Target, a TIGR03067 domain-containing protein from Opitutaceae: MEKNHPLPEIEGNWQVIRAELGGQPMPADAAEHVELRFSAQNYEVRFGAEATDEGTYQIDQKAPFLEIAMTGMKGVNEGKTIPGILQLKGDRLRICYALETEQAPSDFSAPAGTLNYLASYRRKP

Starting minibinder: SPVEEVRRRFERMKRELRERGADSEKARTLIEIIEMLEKIIDGRPDLSPSTLSRILRYVLALAKAQ

A model of the two together, with the target as the first chain:
Amino acid sequence: MEKNHPLPEIEGNWQVIRAELGGQPMPADAAEHVELRFSAQNYEVRFGAEATDEGTYQIDQKAPFLEIAMTGMKGVNEGKTIPGILQLKGDRLRICYALETEQAPSDFSAPAGTLNYLASYRRKP
Amino acid sequence: SPVEEVRRRFERMKRELRERGADSEKARTLIEIIEMLEKIIDGRPDLSPSTLSRILRYVLALAKAQ
Repeated sequence: MEKNHPLPEIEGNWQVIRAELGGQPMPADAAEHVELRFSAQNYEVRFGAEATDEGTYQIDQKAPFLEIAMTGMKGVNEGKTIPGILQLKGDRLRICYALETEQAPSDFSAPAGTLNYLASYRRKP
Repeated sequence: SPVEEVRRRFERMKRELRERGADSEKARTLIEIIEMLEKIIDGRPDLSPSTLSRILRYVLALAKAQ
């Protein structure tokens, strides 16, 4: 259950404030509509009122970064496990996902030529 | 090819969004997202059909939110 949740502070609702995919910045107007929720062992990504990706997540405390694995159960990433790295400081969170590979990114960058997705979030009240 | 099919789908979607939502901020935003994805696809002619399908599904999910 949740007795030893490795990062309980991640639970809650997170608003994207900035994102980049493969060297391309997400338009600011689009970022305003993207929210990420972590609740218990589940995640949900929404664009406005529409849930676009839902599933489970696991966090592994590895060096040099915490790793997250998101396993899609419904929506865009159904049947996929997406590896990533994260940093959480108070009400700020950033996650870098590798959408195309099985290994998590080695840093918080999303350069052209990759399908790395780097998102920065602010906690919603 | 799978890339060309995605490009044709994107062009049709942008055309429909422009016709339906000429003054809609949401339609404008979705067009911008599609244009961002087009630049990624243009830089990656080696994208697999599976990855292209995920990209297309993402855009379709966003269009439903409109």

All structures and binding effects described here were predicted by computation rather than measured.

## Candidate 1

With K64I in place, the binder was predicted to bind far worse than the starting design. K64, on helix 3, had packed against target E50 and formed a salt bridge with it. Isoleucine, short and uncharged, made no lasting contact, which suggested that a hydrophobic residue was a poor partner for this acidic spot. The mutation was dropped.

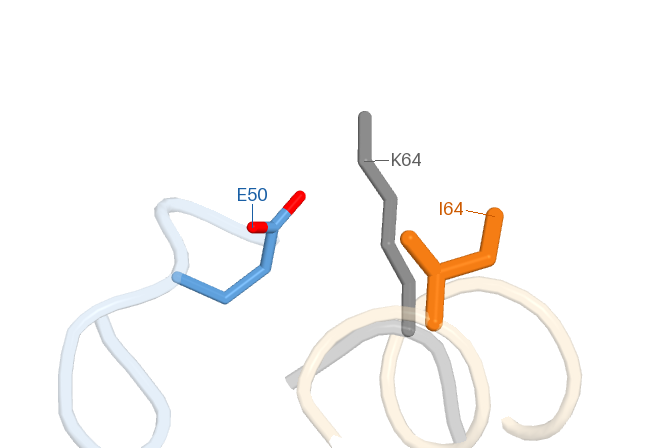
K64I beside target E50, with the old side chain in gray, the new one in orange and the target in blue. Dashes in these pictures mark polar contacts in a single prediction; the text follows the consensus of the predictions, so the two can differ.

## Candidate 2

The I40H/L62D variant, set against the starting design, was a much weaker binder in the prediction. I40 on helix 2 had rested on target L21 and Q24, and L62 on helix 3 against target F47. The variant could not be placed reliably on the target. Polar groups at these largely hydrophobic contacts were a plausible cause, though neither mutation could be singled out. Neither was kept.

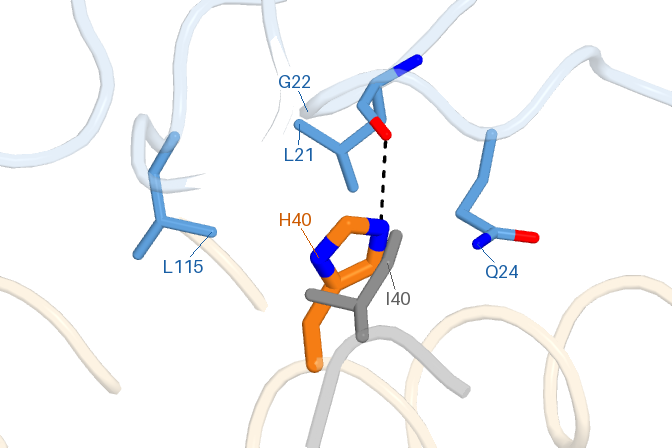
I40H with target L21, G22, Q24 and L115.

## Candidate 3

The S24H/R57K variant's predicted binding paralleled the starting design's. Binder loop position 24 made no stable contact as either residue. On helix 3, R57 had hydrogen-bonded to the backbone of target V76; lysine bonded to the backbone of G75 instead and lay against V76. Either long, basic side chain apparently suited this target loop. The starting design stayed.

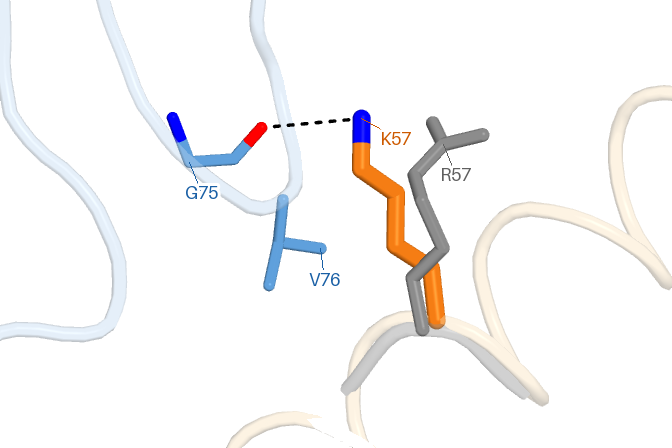
R57K with target G75 and V76.

## Candidate 4

In terms of predicted binding, I33L/R44I was neither a gain nor a loss. I33 on helix 2 had packed on target A30 and F47, whereas leucine only grazed P27. In the binder's loop, R44 gave up a salt bridge to target E100 and a hydrogen bond to the G113 backbone, and isoleucine settled against G113, T114 and L115. Binder S48 and T51 picked up hydrogen bonds to E100, perhaps compensating. The pair was not carried forward.

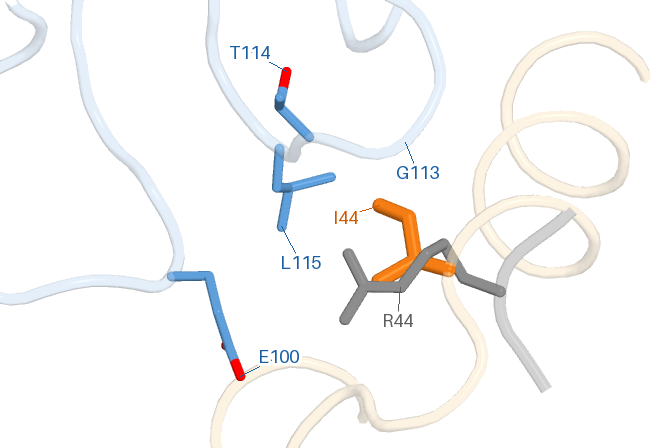
R44I with target E100, G113, T114 and L115.

## Candidate 5

With M36W/I40V in place, the binder was expected to bind better. On helix 2, M36 had touched only target Q24. Tryptophan spread across L21, Q24, P25, M26 and P27 and hydrogen-bonded to the backbone of Q24 and P25, while V40 kept the isoleucine's contacts with L21 and Q24. A broad ring carrying a hydrogen-bond donor seemed well matched to this proline-containing loop, although the two mutations were not separated. This became the best design so far.

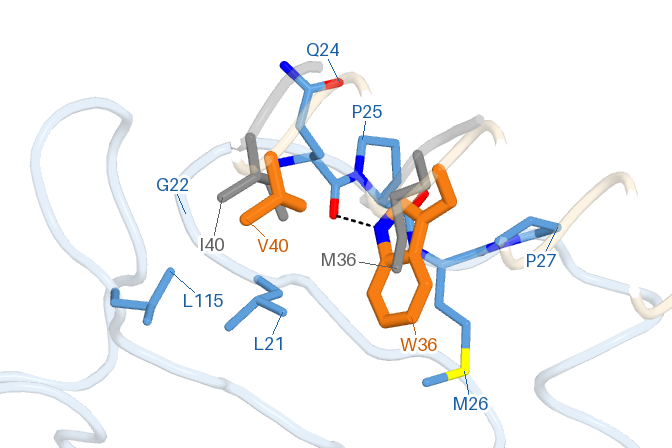
M36W/I40V with target L21, Q24, P25, M26 and P27.

## Candidate 6

The W36L/D46N variant, set against the best design so far, was modelled as a far weaker binder. L36 reached only target Q24 and M26, and its side chain could donate no hydrogen bond. D46N removed a binder loop charge that had sat unfavorably near target E100. Since that should have helped if anything, losing the tryptophan was the likelier cause. Both mutations were discarded.

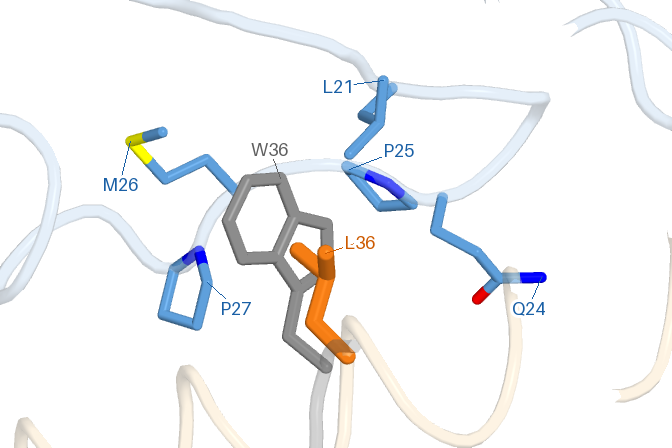
W36L with target L21, Q24, P25, M26 and P27.

## Candidate 7

The K39L/L47T/Y58M variant's computed binding fell short of the best design so far. L39 on helix 2 still lay on target Q24, and T47 in the loop sat closer against target L115 than leucine had. On helix 3, Y58 had packed on target V76, which methionine only brushed. Losing the aromatic surface may have mattered, but the mutations were tested only together. None was kept.

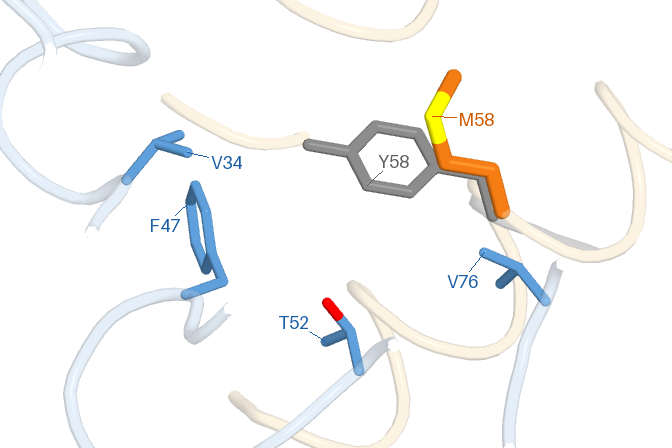
Y58M with target V34, F47, T52 and V76.

## Candidate 8

In terms of predicted binding, W36R/R54H was a large step backward, and the binder sat differently on the target. R36 retained only target Q24 from the tryptophan's footprint. R54 on helix 3 had hydrogen-bonded to target N77 and the L99 backbone and leaned on K80; the shorter histidine lay against I82 and L99 without those bonds. Weakening the grip of both helices could explain the shift. The pair was dropped.

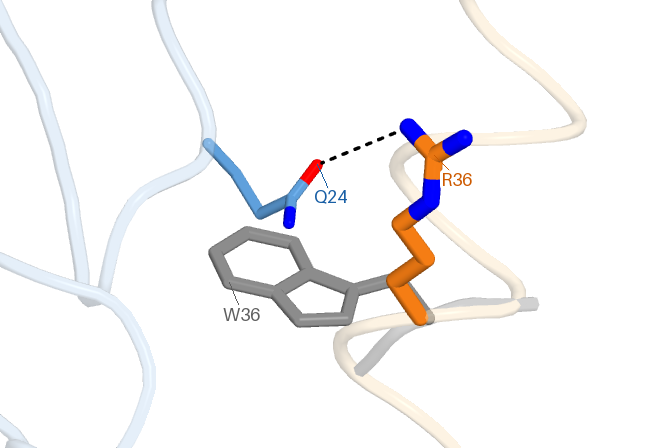
W36R with target Q24, the old binder laid onto the new pose.

## Candidate 9

With I33R/R54A/R57I in place, predicted binding was far worse, and no trustworthy arrangement of the complex emerged. I33R put a charge where isoleucine had met target A30 and F47. The other mutations removed the arginines that had hydrogen-bonded to target N77 and to the backbone of L99, G75 and V76. Any of these could have contributed, and the best design so far stayed unchanged.

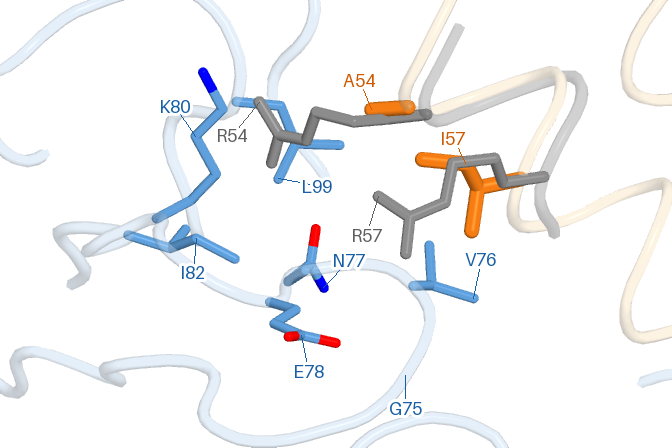
R54A/R57I laid onto the earlier design's pose, with target G75, V76, N77, K80 and L99.

## Candidate 10

The K64R variant, set against the best design so far, was an equivalent binder by prediction. In this background neither lysine nor arginine held a lasting target contact, and the charge was preserved. Elsewhere, binder S48 gained a hydrogen bond to target E100 while R44 lost its salt bridge there. K64 was retained.

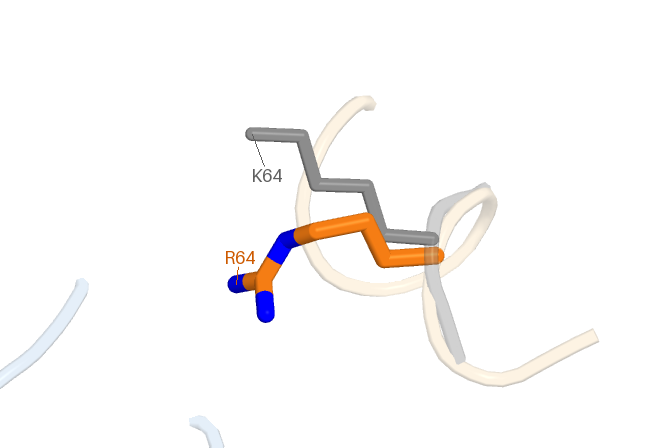
K64R, with no target residue close enough to be drawn.

## Candidate 11

The L62A variant's predicted binding outperformed the best design so far. Alanine still packed on target F47, and further contacts formed: binder A61 with target T52, binder K64 with target E50, and binder T29 with target D29. The smaller side chain probably let the end of helix 3 settle closer. L62A was carried forward with M36W/I40V.

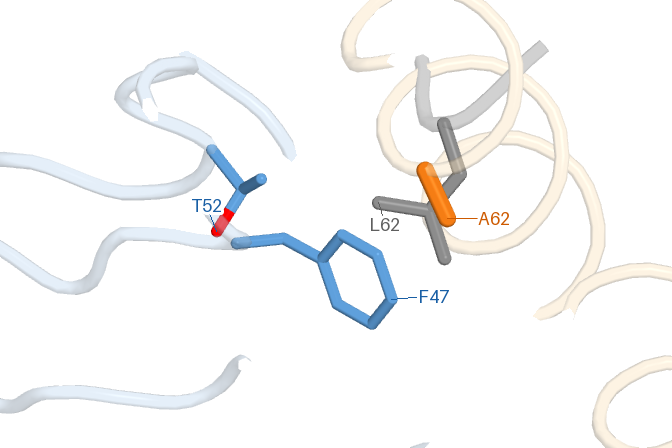
L62A with target F47 and T52.

## Candidate 12

In terms of modelled binding, R44N left things about level. Arginine's salt bridge to target E100 and hydrogen bond to the T114 backbone gave way to a hydrogen bond from asparagine to the G113 backbone. The backbone of binder S48 bonded to E100 instead. As in candidate 4, the salt bridge appeared replaceable. R44 stayed.

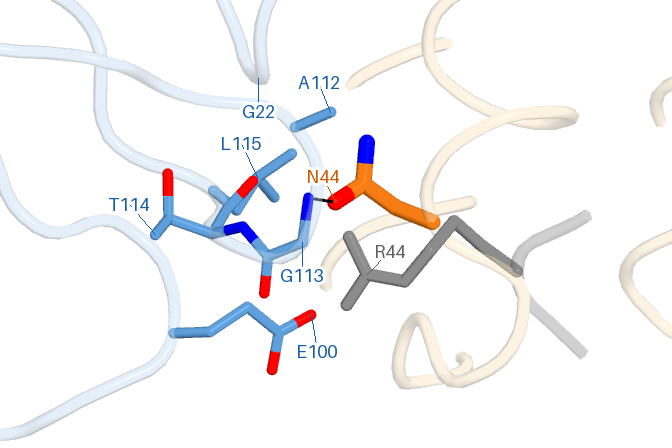
R44N with target E100, G113, T114 and L115.

## Candidate 13

With T29G/S53R in place, the binder was expected to bind worse. T29 on helix 2 had rested against target D29, a contact that glycine lost. Position 53 on helix 3 had no stable target partner before or after. Glycine may also have loosened helix 2, though its effect could not be separated from the arginine's. Neither was kept.

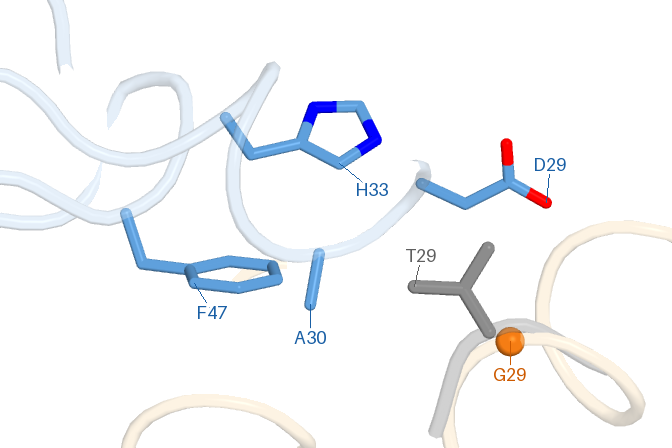
T29G with target D29, A30, H33 and F47.

## Candidate 14

The S48R/A61R/K64G variant, set against the best design so far, was predicted to bind about equally well. In the binder's loop, R48 packed on and hydrogen-bonded with target E100, which serine had only skimmed. On helix 3, R61 kept alanine's contact with target T52, reached G75 and bonded to the backbone of A51 and T52. G64 lost the salt bridge to target E50, but binder K26 formed one instead. Gains and losses plausibly cancelled, and the set was not adopted.

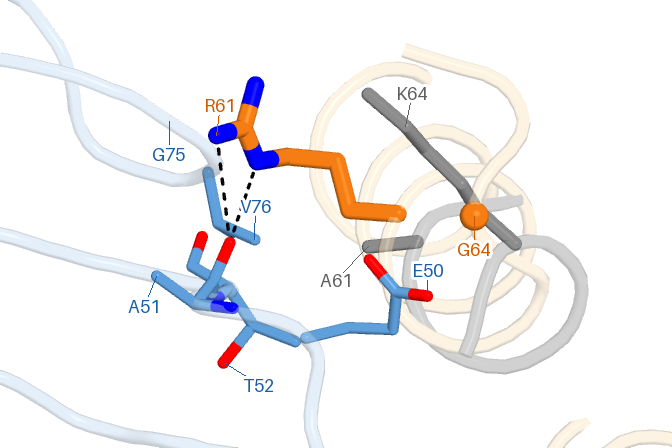
A61R/K64G with target E50, A51, T52, G75 and V76.

## Candidate 15

The S48K/A65K variant's predicted binding underperformed the best design so far. Like serine, K48 hardly reached target E100. A65, near the end of helix 3, had nestled against target F47 and E50, and lysine lost both contacts. A long, charged side chain may have fitted poorly beside the phenylalanine, though it was not tested alone. Both mutations were dropped.

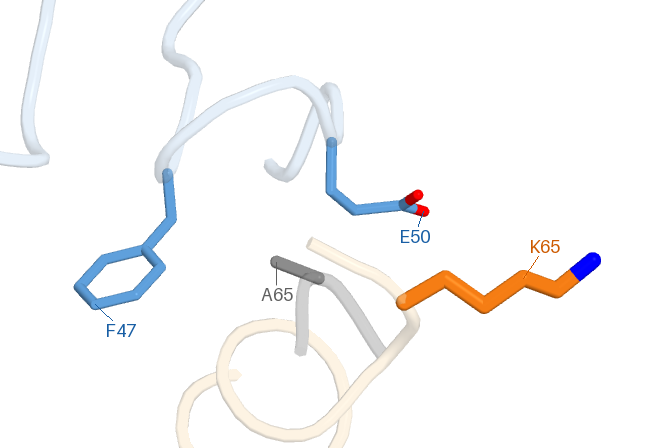
A65K with target F47 and E50.

## Candidate 16

In terms of computed binding, E25H/W36T was a step backward. On helix 2, H25 gained a contact with target D29 where glutamate had held none. T36 touched only target M26 and P27, losing L21, Q24 and P25 along with the backbone hydrogen bonds. The shrunken footprint again seemed the likelier explanation, and neither mutation was kept.

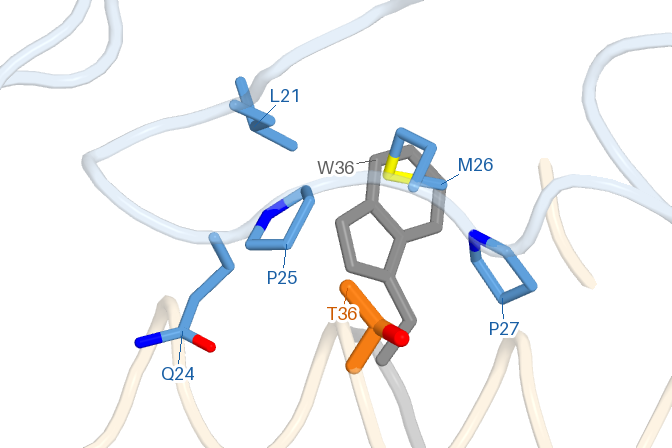
W36T with target L21, Q24, P25, M26 and P27.

## Candidate 17

With T51I/I55F/K64R in place, the binder was predicted to bind better. All three lay on helix 3. T51 had hydrogen-bonded to target E100 and touched L115; isoleucine traded that bond for packing on L99 and L115. F55 reached target L21, where isoleucine had made no lasting contact, and R64 preserved the salt bridge to target E50. K64R had been neutral in an earlier background, so added packing on the target's leucines was the likelier source of the gain. All three joined the best design so far.

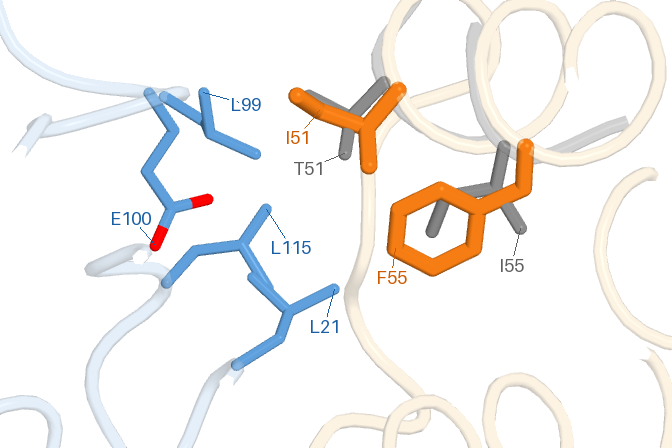
T51I/I55F with target L21, L99, E100 and L115.

## Candidate 18

The K26V/R57K/A61L variant, set against the best design so far, was modelled as an equivalent binder. V26 on helix 2 grazed target H33 and F47, where lysine had held no contact. K57 kept arginine's contact with target V76, packed on G75, hydrogen-bonded to its backbone and formed a salt bridge with E78. L61 extended alanine's contact from target T52 to G75. The contacts did not explain why these additions brought no gain. The set was not adopted.

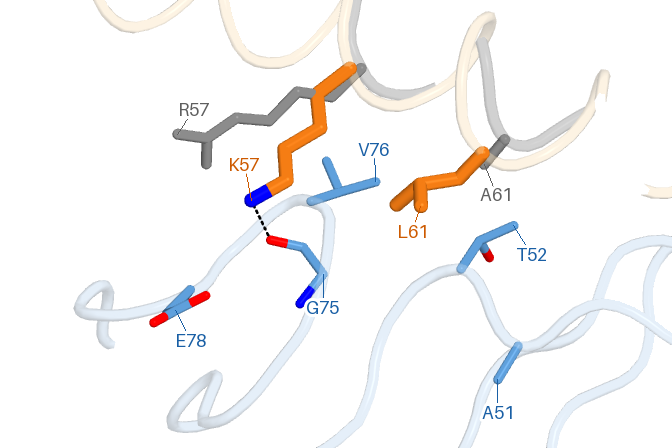
R57K/A61L with target T52, G75, V76 and E78.

## Final design

The best design overall was candidate 17, carrying M36W/I40V/T51I/I55F/L62A/K64R. It was predicted to bind far better than the starting design, with a confidently modelled interface.

Final sequence: SPVEEVRRRFERMKRELRERGADSEKARTLIEIIEWLEKVIDGRPDLSPSILSRFLRYVLAAARAQ

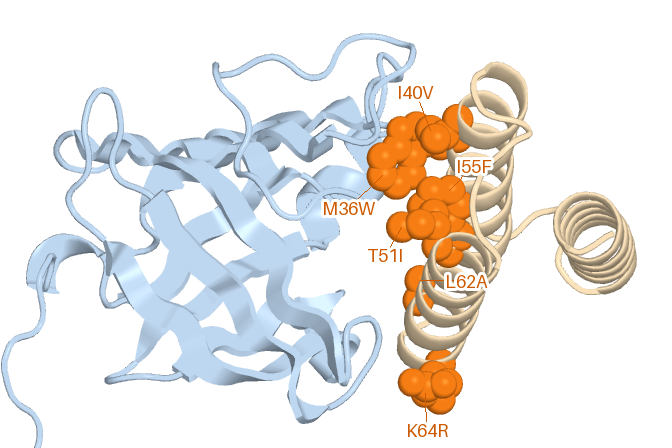
The final complex, with the target in pale blue, the binder in pale orange and the side chains that differ from the start as orange spheres.

## What the predictions favored

On binder helix 2, the predictions favored tryptophan at 36, covering target L21 and the Q24–P27 loop and hydrogen-bonding to that loop's backbone. Every variant that replaced it fared worse, though each carried another mutation. Around it, they favored aliphatic side chains at 40, against target L21 and Q24, and at 33, near target A30 and F47.

On helix 3, they favored hydrophobic I51 and F55, introduced together, against target L99, L115 and L21. Near target F47, small and nonpolar was preferred: alanine improved on leucine at 62, and A65 shared that surface. Long, basic side chains suited the polar sites, with R54 reaching target N77 and the L99 backbone, arginine or lysine at 57 beside target G75 and V76, and either at 64 facing target E50. That last charge was expendable in a variant where binder K26 took over the salt bridge. Y58 added aromatic packing on target V76, while binder positions 44 and 61 tolerated varied side chains.

The predictions argued against isoleucine at 64. With less certainty, because these changes came in combinations, they also argued against charges at 33, 62 or 65, histidine at 40, glycine at 29, methionine at 58 and shorter side chains at 54.